# Fitting a nanobody to the strands and loops of an IS200/IS605 transposase

This site on an IS200/IS605 family transposase posed a mixed chemical problem. Its strands presented hydrophobic side chains among histidines and acidic residues, while an adjoining loop carried positive charge. A binder had to cover the greasy patches without stranding the polar groups between them. Every outcome here is a prediction drawn from computed structures of the complex, and nothing was measured.

Target sequence: MEYEHKNHSKFLLMYHVIFVCKYRKKILEPLNAELKQTIHDIEKESDFEILEMETDKDHIHMLIKSEPKVSVVSIVRKLKQETTNRLWKSQGNYLKRYYWGEKTLWSDGYFASTIGNVSKEIAEAYIRNQG

Starting nanobody: QVQLQESGGGLVQAGGSLRLSCAASGTDISSSVSGWYRQAPGKERELVASIFTRGSTYYADSVKGRFTISRDNAKNTVYLQMNSLKPEDTAVYYCAVIPIPGGEDGAIGEYWGQGTQVTVSS

Predicted complex (target, then binder):
């Protein structure tokens, strides 16, 4: 991994980031390969790196690395928006069986925690009330 | 409540091996992401290895090929097998677990053990 020099220091953050499917629909198994490829395609256009990821029936867990200037909120927003847009274009007939009436994929919240010297302050948007 | 208890640390000579264990209660590790972290004196805590709910793994470059993370779901325990230990592996090692939000056990957040010291002498 190469570091970007900013005169006097390099610093990278890593995050555990979890998205859960809207309404807890268990829809990801048939989409697994395409979702992962889509995320890799997004990564190529982005200022963060996906170190590892794994889907299960109703969620995806990602290990993400970035510089501190890239907020976790912006990473999450980009990943949610782009995966939703691209999967609806390619898999809309499948997705509308579960989300007819709206083009959605992920619940509104997410889980994220930082790794490294950043304190255990976690900017969590916990999805306690997503139906 | 979620509780994590690490064990297996200690003093070992360079080239030796240790196996760390992390016994969990209050959450089901089969539906959680588990990991091992370490912090050496004067350094930042770093992720050493993770194992995801379906078995995918991540390893830091400094330990690839030498360390192996695993779990035994029946014992609700996560392991770190550390082979070919080097003095630079000396650190306090912490187990951490992140339950998937909305899981059956109701656990929420990121949970940490108290740490176990690993000291590798040259």

Numbering is sequential along each chain, with no antibody scheme. Each mutant was built from and compared with the incumbent, the best design up to that point.

## CDR3 at the basic loop, CDR2 on the strands

The first swap, G102S in CDR3, improved predicted binding. Gly102 had made a backbone hydrogen bond to the target's Arg24, whereas serine only grazed that residue. However, the binder's Gly103 picked up a backbone bond to Arg24, and its Glu104 bonded to the backbone of target Tyr23. The benefit may have come from the loop resettling, despite some lost packing elsewhere. This mutant became the incumbent.

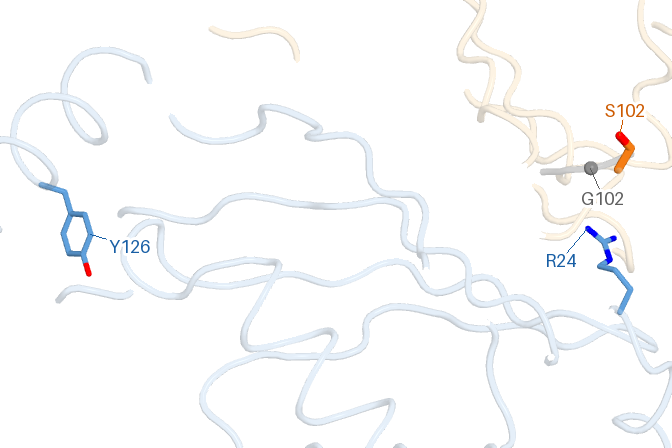
G102S beside target Arg24 and Tyr126, with the old side chain gray, the new one orange and target residues blue. Throughout, dashed lines are the polar contacts of just the one model drawn; the text counts only contacts that most of the models share.

With Y58L in CDR2, predicted binding was much weaker. Tyr58 had rested against the target's Leu51 and Leu63, and the mutant could not be placed reliably. Leucine is hydrophobic too, so the reach and flat face of the ring probably mattered.

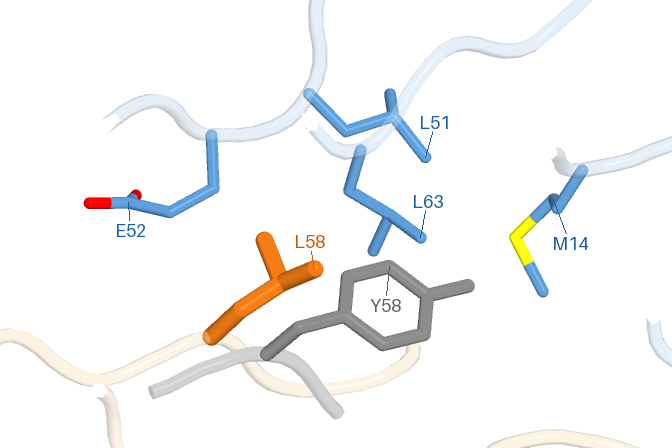
Y58L with target Met14, Leu51, Glu52 and Leu63.

S56G, also in CDR2, ranked lower. Ser56 had touched target Glu52 and hydrogen-bonded to target Glu54 through both backbone and side chain. Glycine kept only the backbone bond, the pose shifted, and binder Pro101 lost its packing. The hydroxyl seemed to help hold the nanobody in register.

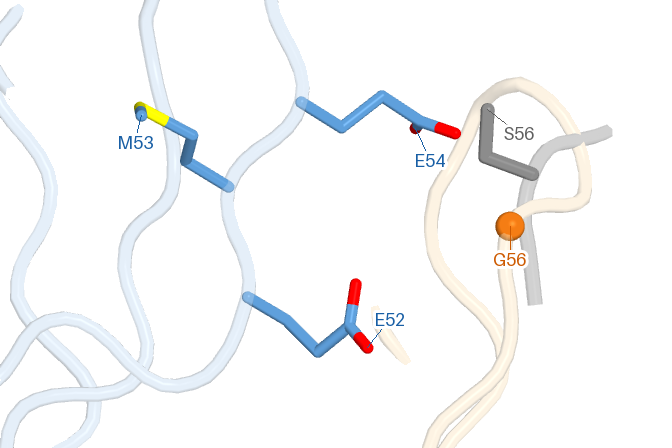
S56G with target Glu52, Met53 and Glu54.

G103E in CDR3 left predicted binding essentially unchanged. Like glycine, glutamate bonded to target Arg24 through its backbone, but it formed no salt bridge, and packing elsewhere was merely traded. The incumbent stayed.

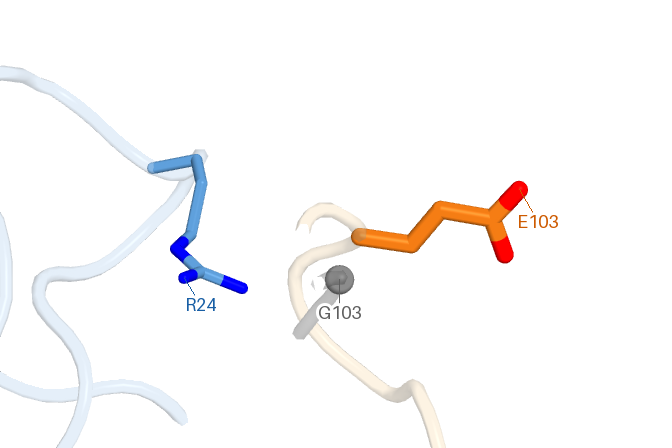
G103E beside target Arg24.

R54E in CDR2 was predicted to be severely damaging. The binder's Arg54 had lain against the target's Glu54 and made a backbone hydrogen bond to it, while the mutant had no dependable pose. Giving up a positive charge beside target Glu54 and Asp56 was a likely cause, perhaps compounded by repulsion.

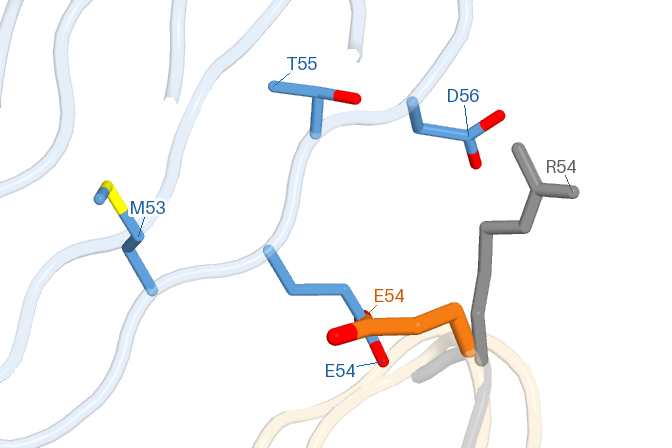
R54E, laid onto the earlier design's pose, with target Met53, Glu54, Thr55 and Asp56.

## Hydrophobic patches and their polar borders

Combining Y58R in CDR2 with I108V in CDR3 sharply reduced predicted binding. Tyr58 had covered target Leu51 and Leu63, and Ile108 had leaned on target Phe111. No credible pose emerged afterward. Arginine would be an awkward partner for leucines, though the two swaps could not be judged separately.

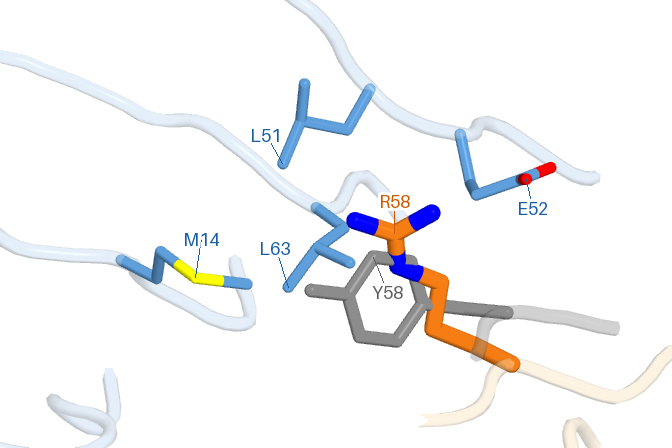
Y58R with target Met14, Leu51, Glu52 and Leu63.

The CDR3 pair E104I and I108V ranked far lower. Glu104 had contacted target Lys22, Arg24 and Ser107 and bonded to the Tyr23 backbone, whereas isoleucine only brushed Tyr23 and Arg24. Val108 still met target Phe111, but the bond from binder Tyr37 to target His16 disappeared. Losing an acid beside a basic loop was a plausible cause, although valine may have contributed.

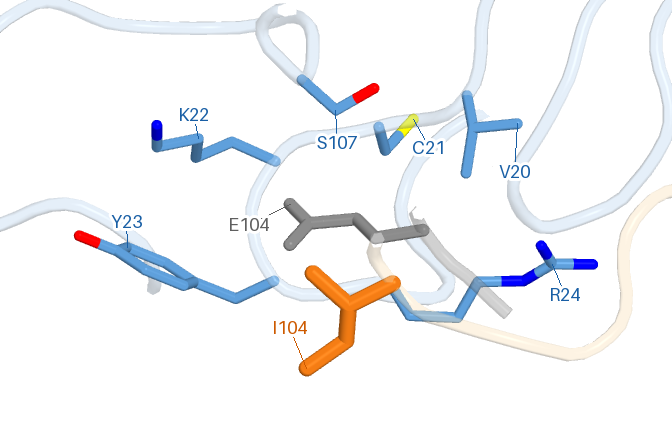
E104I with target Val20, Cys21, Lys22, Tyr23, Arg24 and Ser107.

The modelled interaction got much weaker with F52S in CDR2. Phe52 had spread across the target's Glu52, Glu54 and His61, and the serine mutant found no trustworthy placement. Even polar side chains offer surfaces for a ring to lie on, and serine was presumably too small to cover them.

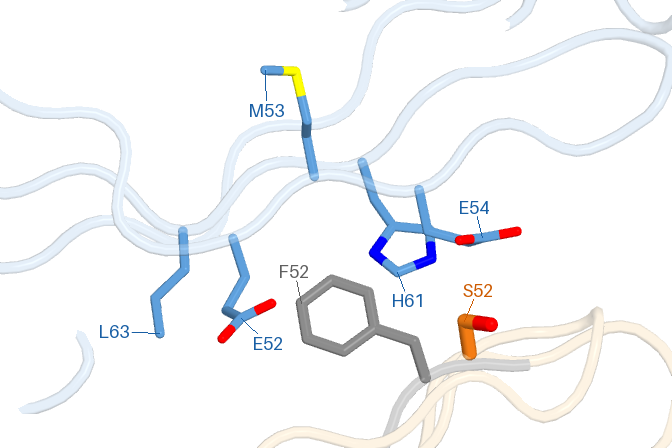
F52S with target Glu52, Met53, Glu54, His61 and Leu63.

R54W also greatly weakened predicted binding. Arginine had supplied packing and a backbone bond at target Glu54, but with tryptophan the pose became uncertain. Bulk apparently could not substitute for a flexible, positively charged side chain at this acidic edge.

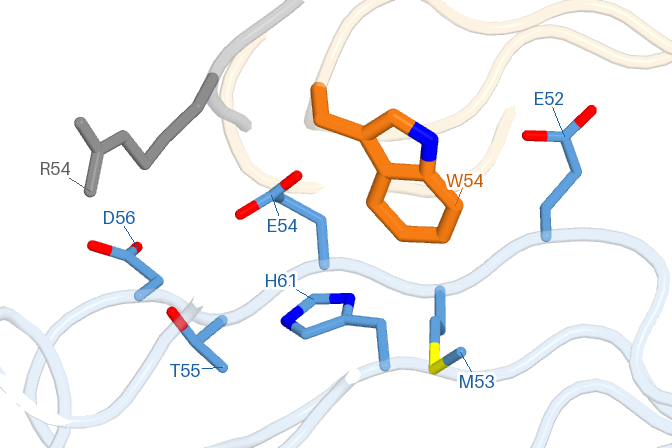
R54W with target Glu52, Met53, Glu54, Thr55, Asp56 and His61.

## CDR3 between Phe111 and Arg24 of the target

Together, G106A and I108G were predicted to be advantageous. Gly106 had only skimmed target Phe111, while alanine settled against target Val20 and Tyr110. Gly108 gave up most of isoleucine's contact with Phe111, which now met binder Ile98 and no longer Pro101. The loop may have found a better seat, but neither swap could be credited alone. Both were carried forward.

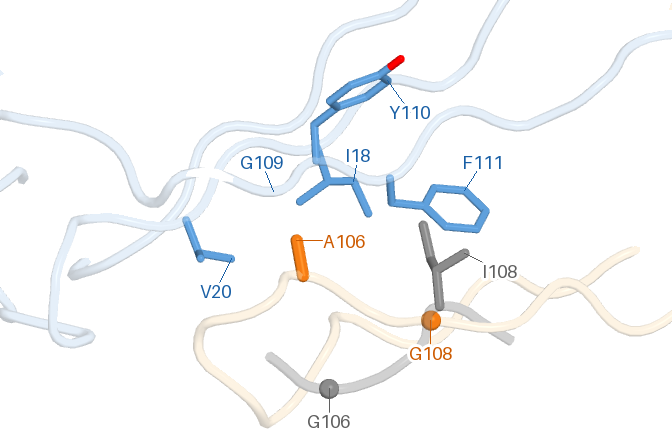
G106A and I108G with target Ile18, Val20, Gly109, Tyr110 and Phe111, the old binder laid onto the new pose.

G108T made predicted binding stronger. Threonine restored the packing against target Phe111 that glycine had largely lacked, and binder Ile98 gained contact with target His61. A compact, branched side chain seemed to suit the rearranged loop. This became the incumbent.

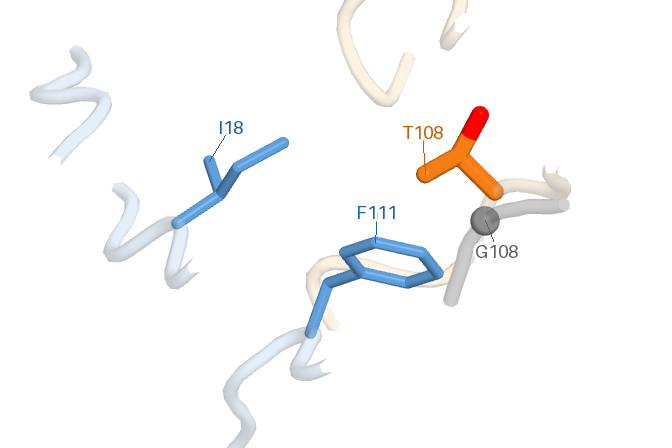
G108T with target Ile18 and Phe111.

P101S reduced predicted binding substantially. Pro101 had sat against target Ile18 while its backbone bonded to target Arg24. Serine kept that bond but lost the packing, and binder Ser102 lost the backbone bond to Arg24 that it had acquired by then. Proline probably provided both a nonpolar surface and a brace for the loop.

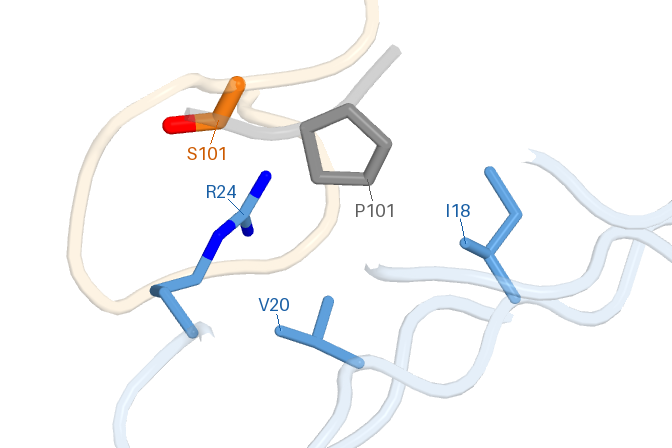
P101S with target Ile18, Val20 and Arg24.

G103K ranked far below the incumbent. Position 103 kept its backbone bond to target Arg24, but binder Ser102 lost its own, and binder Glu104 lost a backbone bond to target Ser107. Since glutamate had been tolerated here in an earlier background, positive charge near Arg24 was a likelier problem than size.

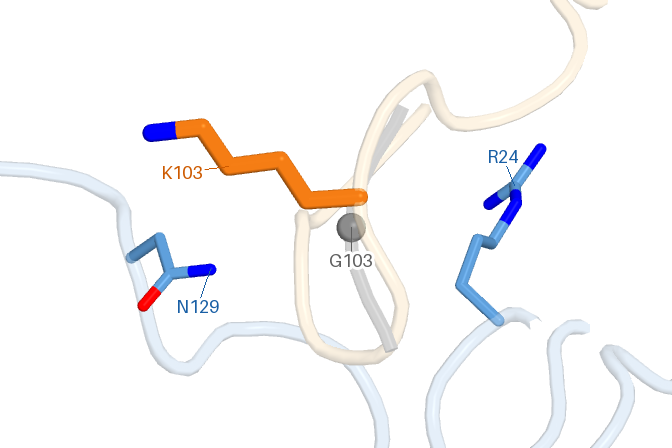
G103K with target Arg24 and Asn129.

## CDR2 along the acidic edge

Predicted binding became much weaker with R54S. In this incumbent, Arg54 formed a salt bridge with target Asp56 alongside its contacts with target Glu54. Serine made only glancing contact with target Thr55 and Asp56, and binder Thr53 and Gly55 also lost their hydrogen bonds to Glu54. Arginine appeared to secure the whole turn, consistent with the glutamate and tryptophan results.

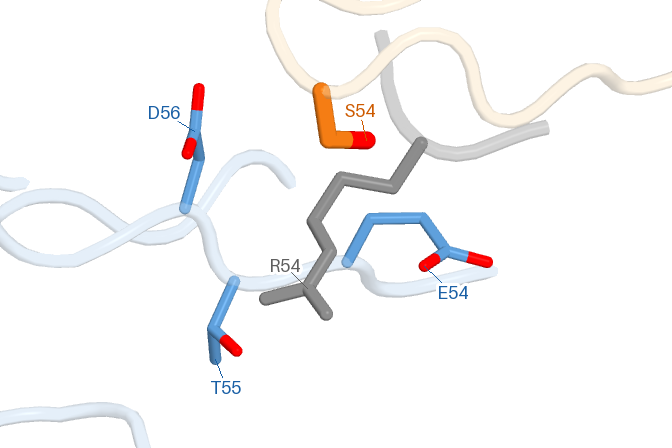
R54S with target Glu54, Thr55 and Asp56.

F52K was predicted to be highly damaging. The ring had covered target Glu52, Glu54 and His61, and the lysine mutant yielded no reliable pose. Although lysine might have complemented the glutamates, this result and the serine one suggested that a broad packing surface mattered more.

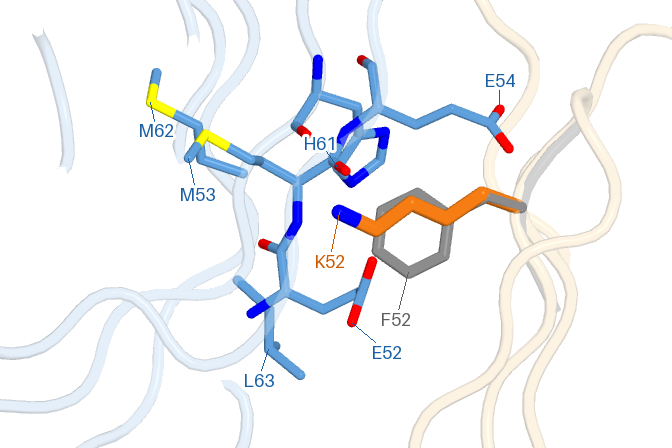
F52K, laid onto the earlier design's pose, with target Glu52, Met53, Glu54, His61, Met62 and Leu63.

## What this target wants

The best design carried G102S, G106A and I108T relative to the start. It ranked far higher than the starting nanobody, and its interface was modelled with confidence.

Final nanobody: QVQLQESGGGLVQAGGSLRLSCAASGTDISSSVSGWYRQAPGKERELVASIFTRGSTYYADSVKGRFTISRDNAKNTVYLQMNSLKPEDTAVYYCAVIPIPSGEDAATGEYWGQGTQVTVSS

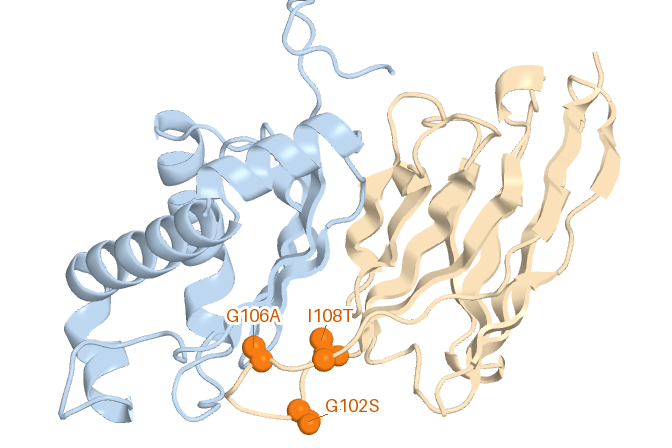
The final complex, with the target pale blue, the binder pale orange and side chains that differ from the start as orange spheres.

In the binder's CDR2, the predictions favored aromatic rings at 52 and 58, the first over target His61 and its neighboring glutamates, the second over target Leu51 and Leu63. Between them they favored Arg54 facing target Asp56, and the Ser56 hydroxyl bonding to target Glu54. Binder Tyr37, Leu47 and Ile98 also contributed contacts but were never varied.

In CDR3, they favored Pro101 against target Ile18 and a loop, with serine at 102, that offered its backbone to target Arg24. A compact Thr108 suited target Phe111. Ala106 against target Val20 and Tyr110, and Glu104 beside the basic loop, also belonged to the preferred arrangement, though each was tested only in a double swap.

The predictions argued against replacing either CDR2 ring with a nonaromatic side chain, removing the positive charge at 54 or the hydroxyl at 56, giving up the proline at 101, and placing lysine at 103 beside the target's Arg24.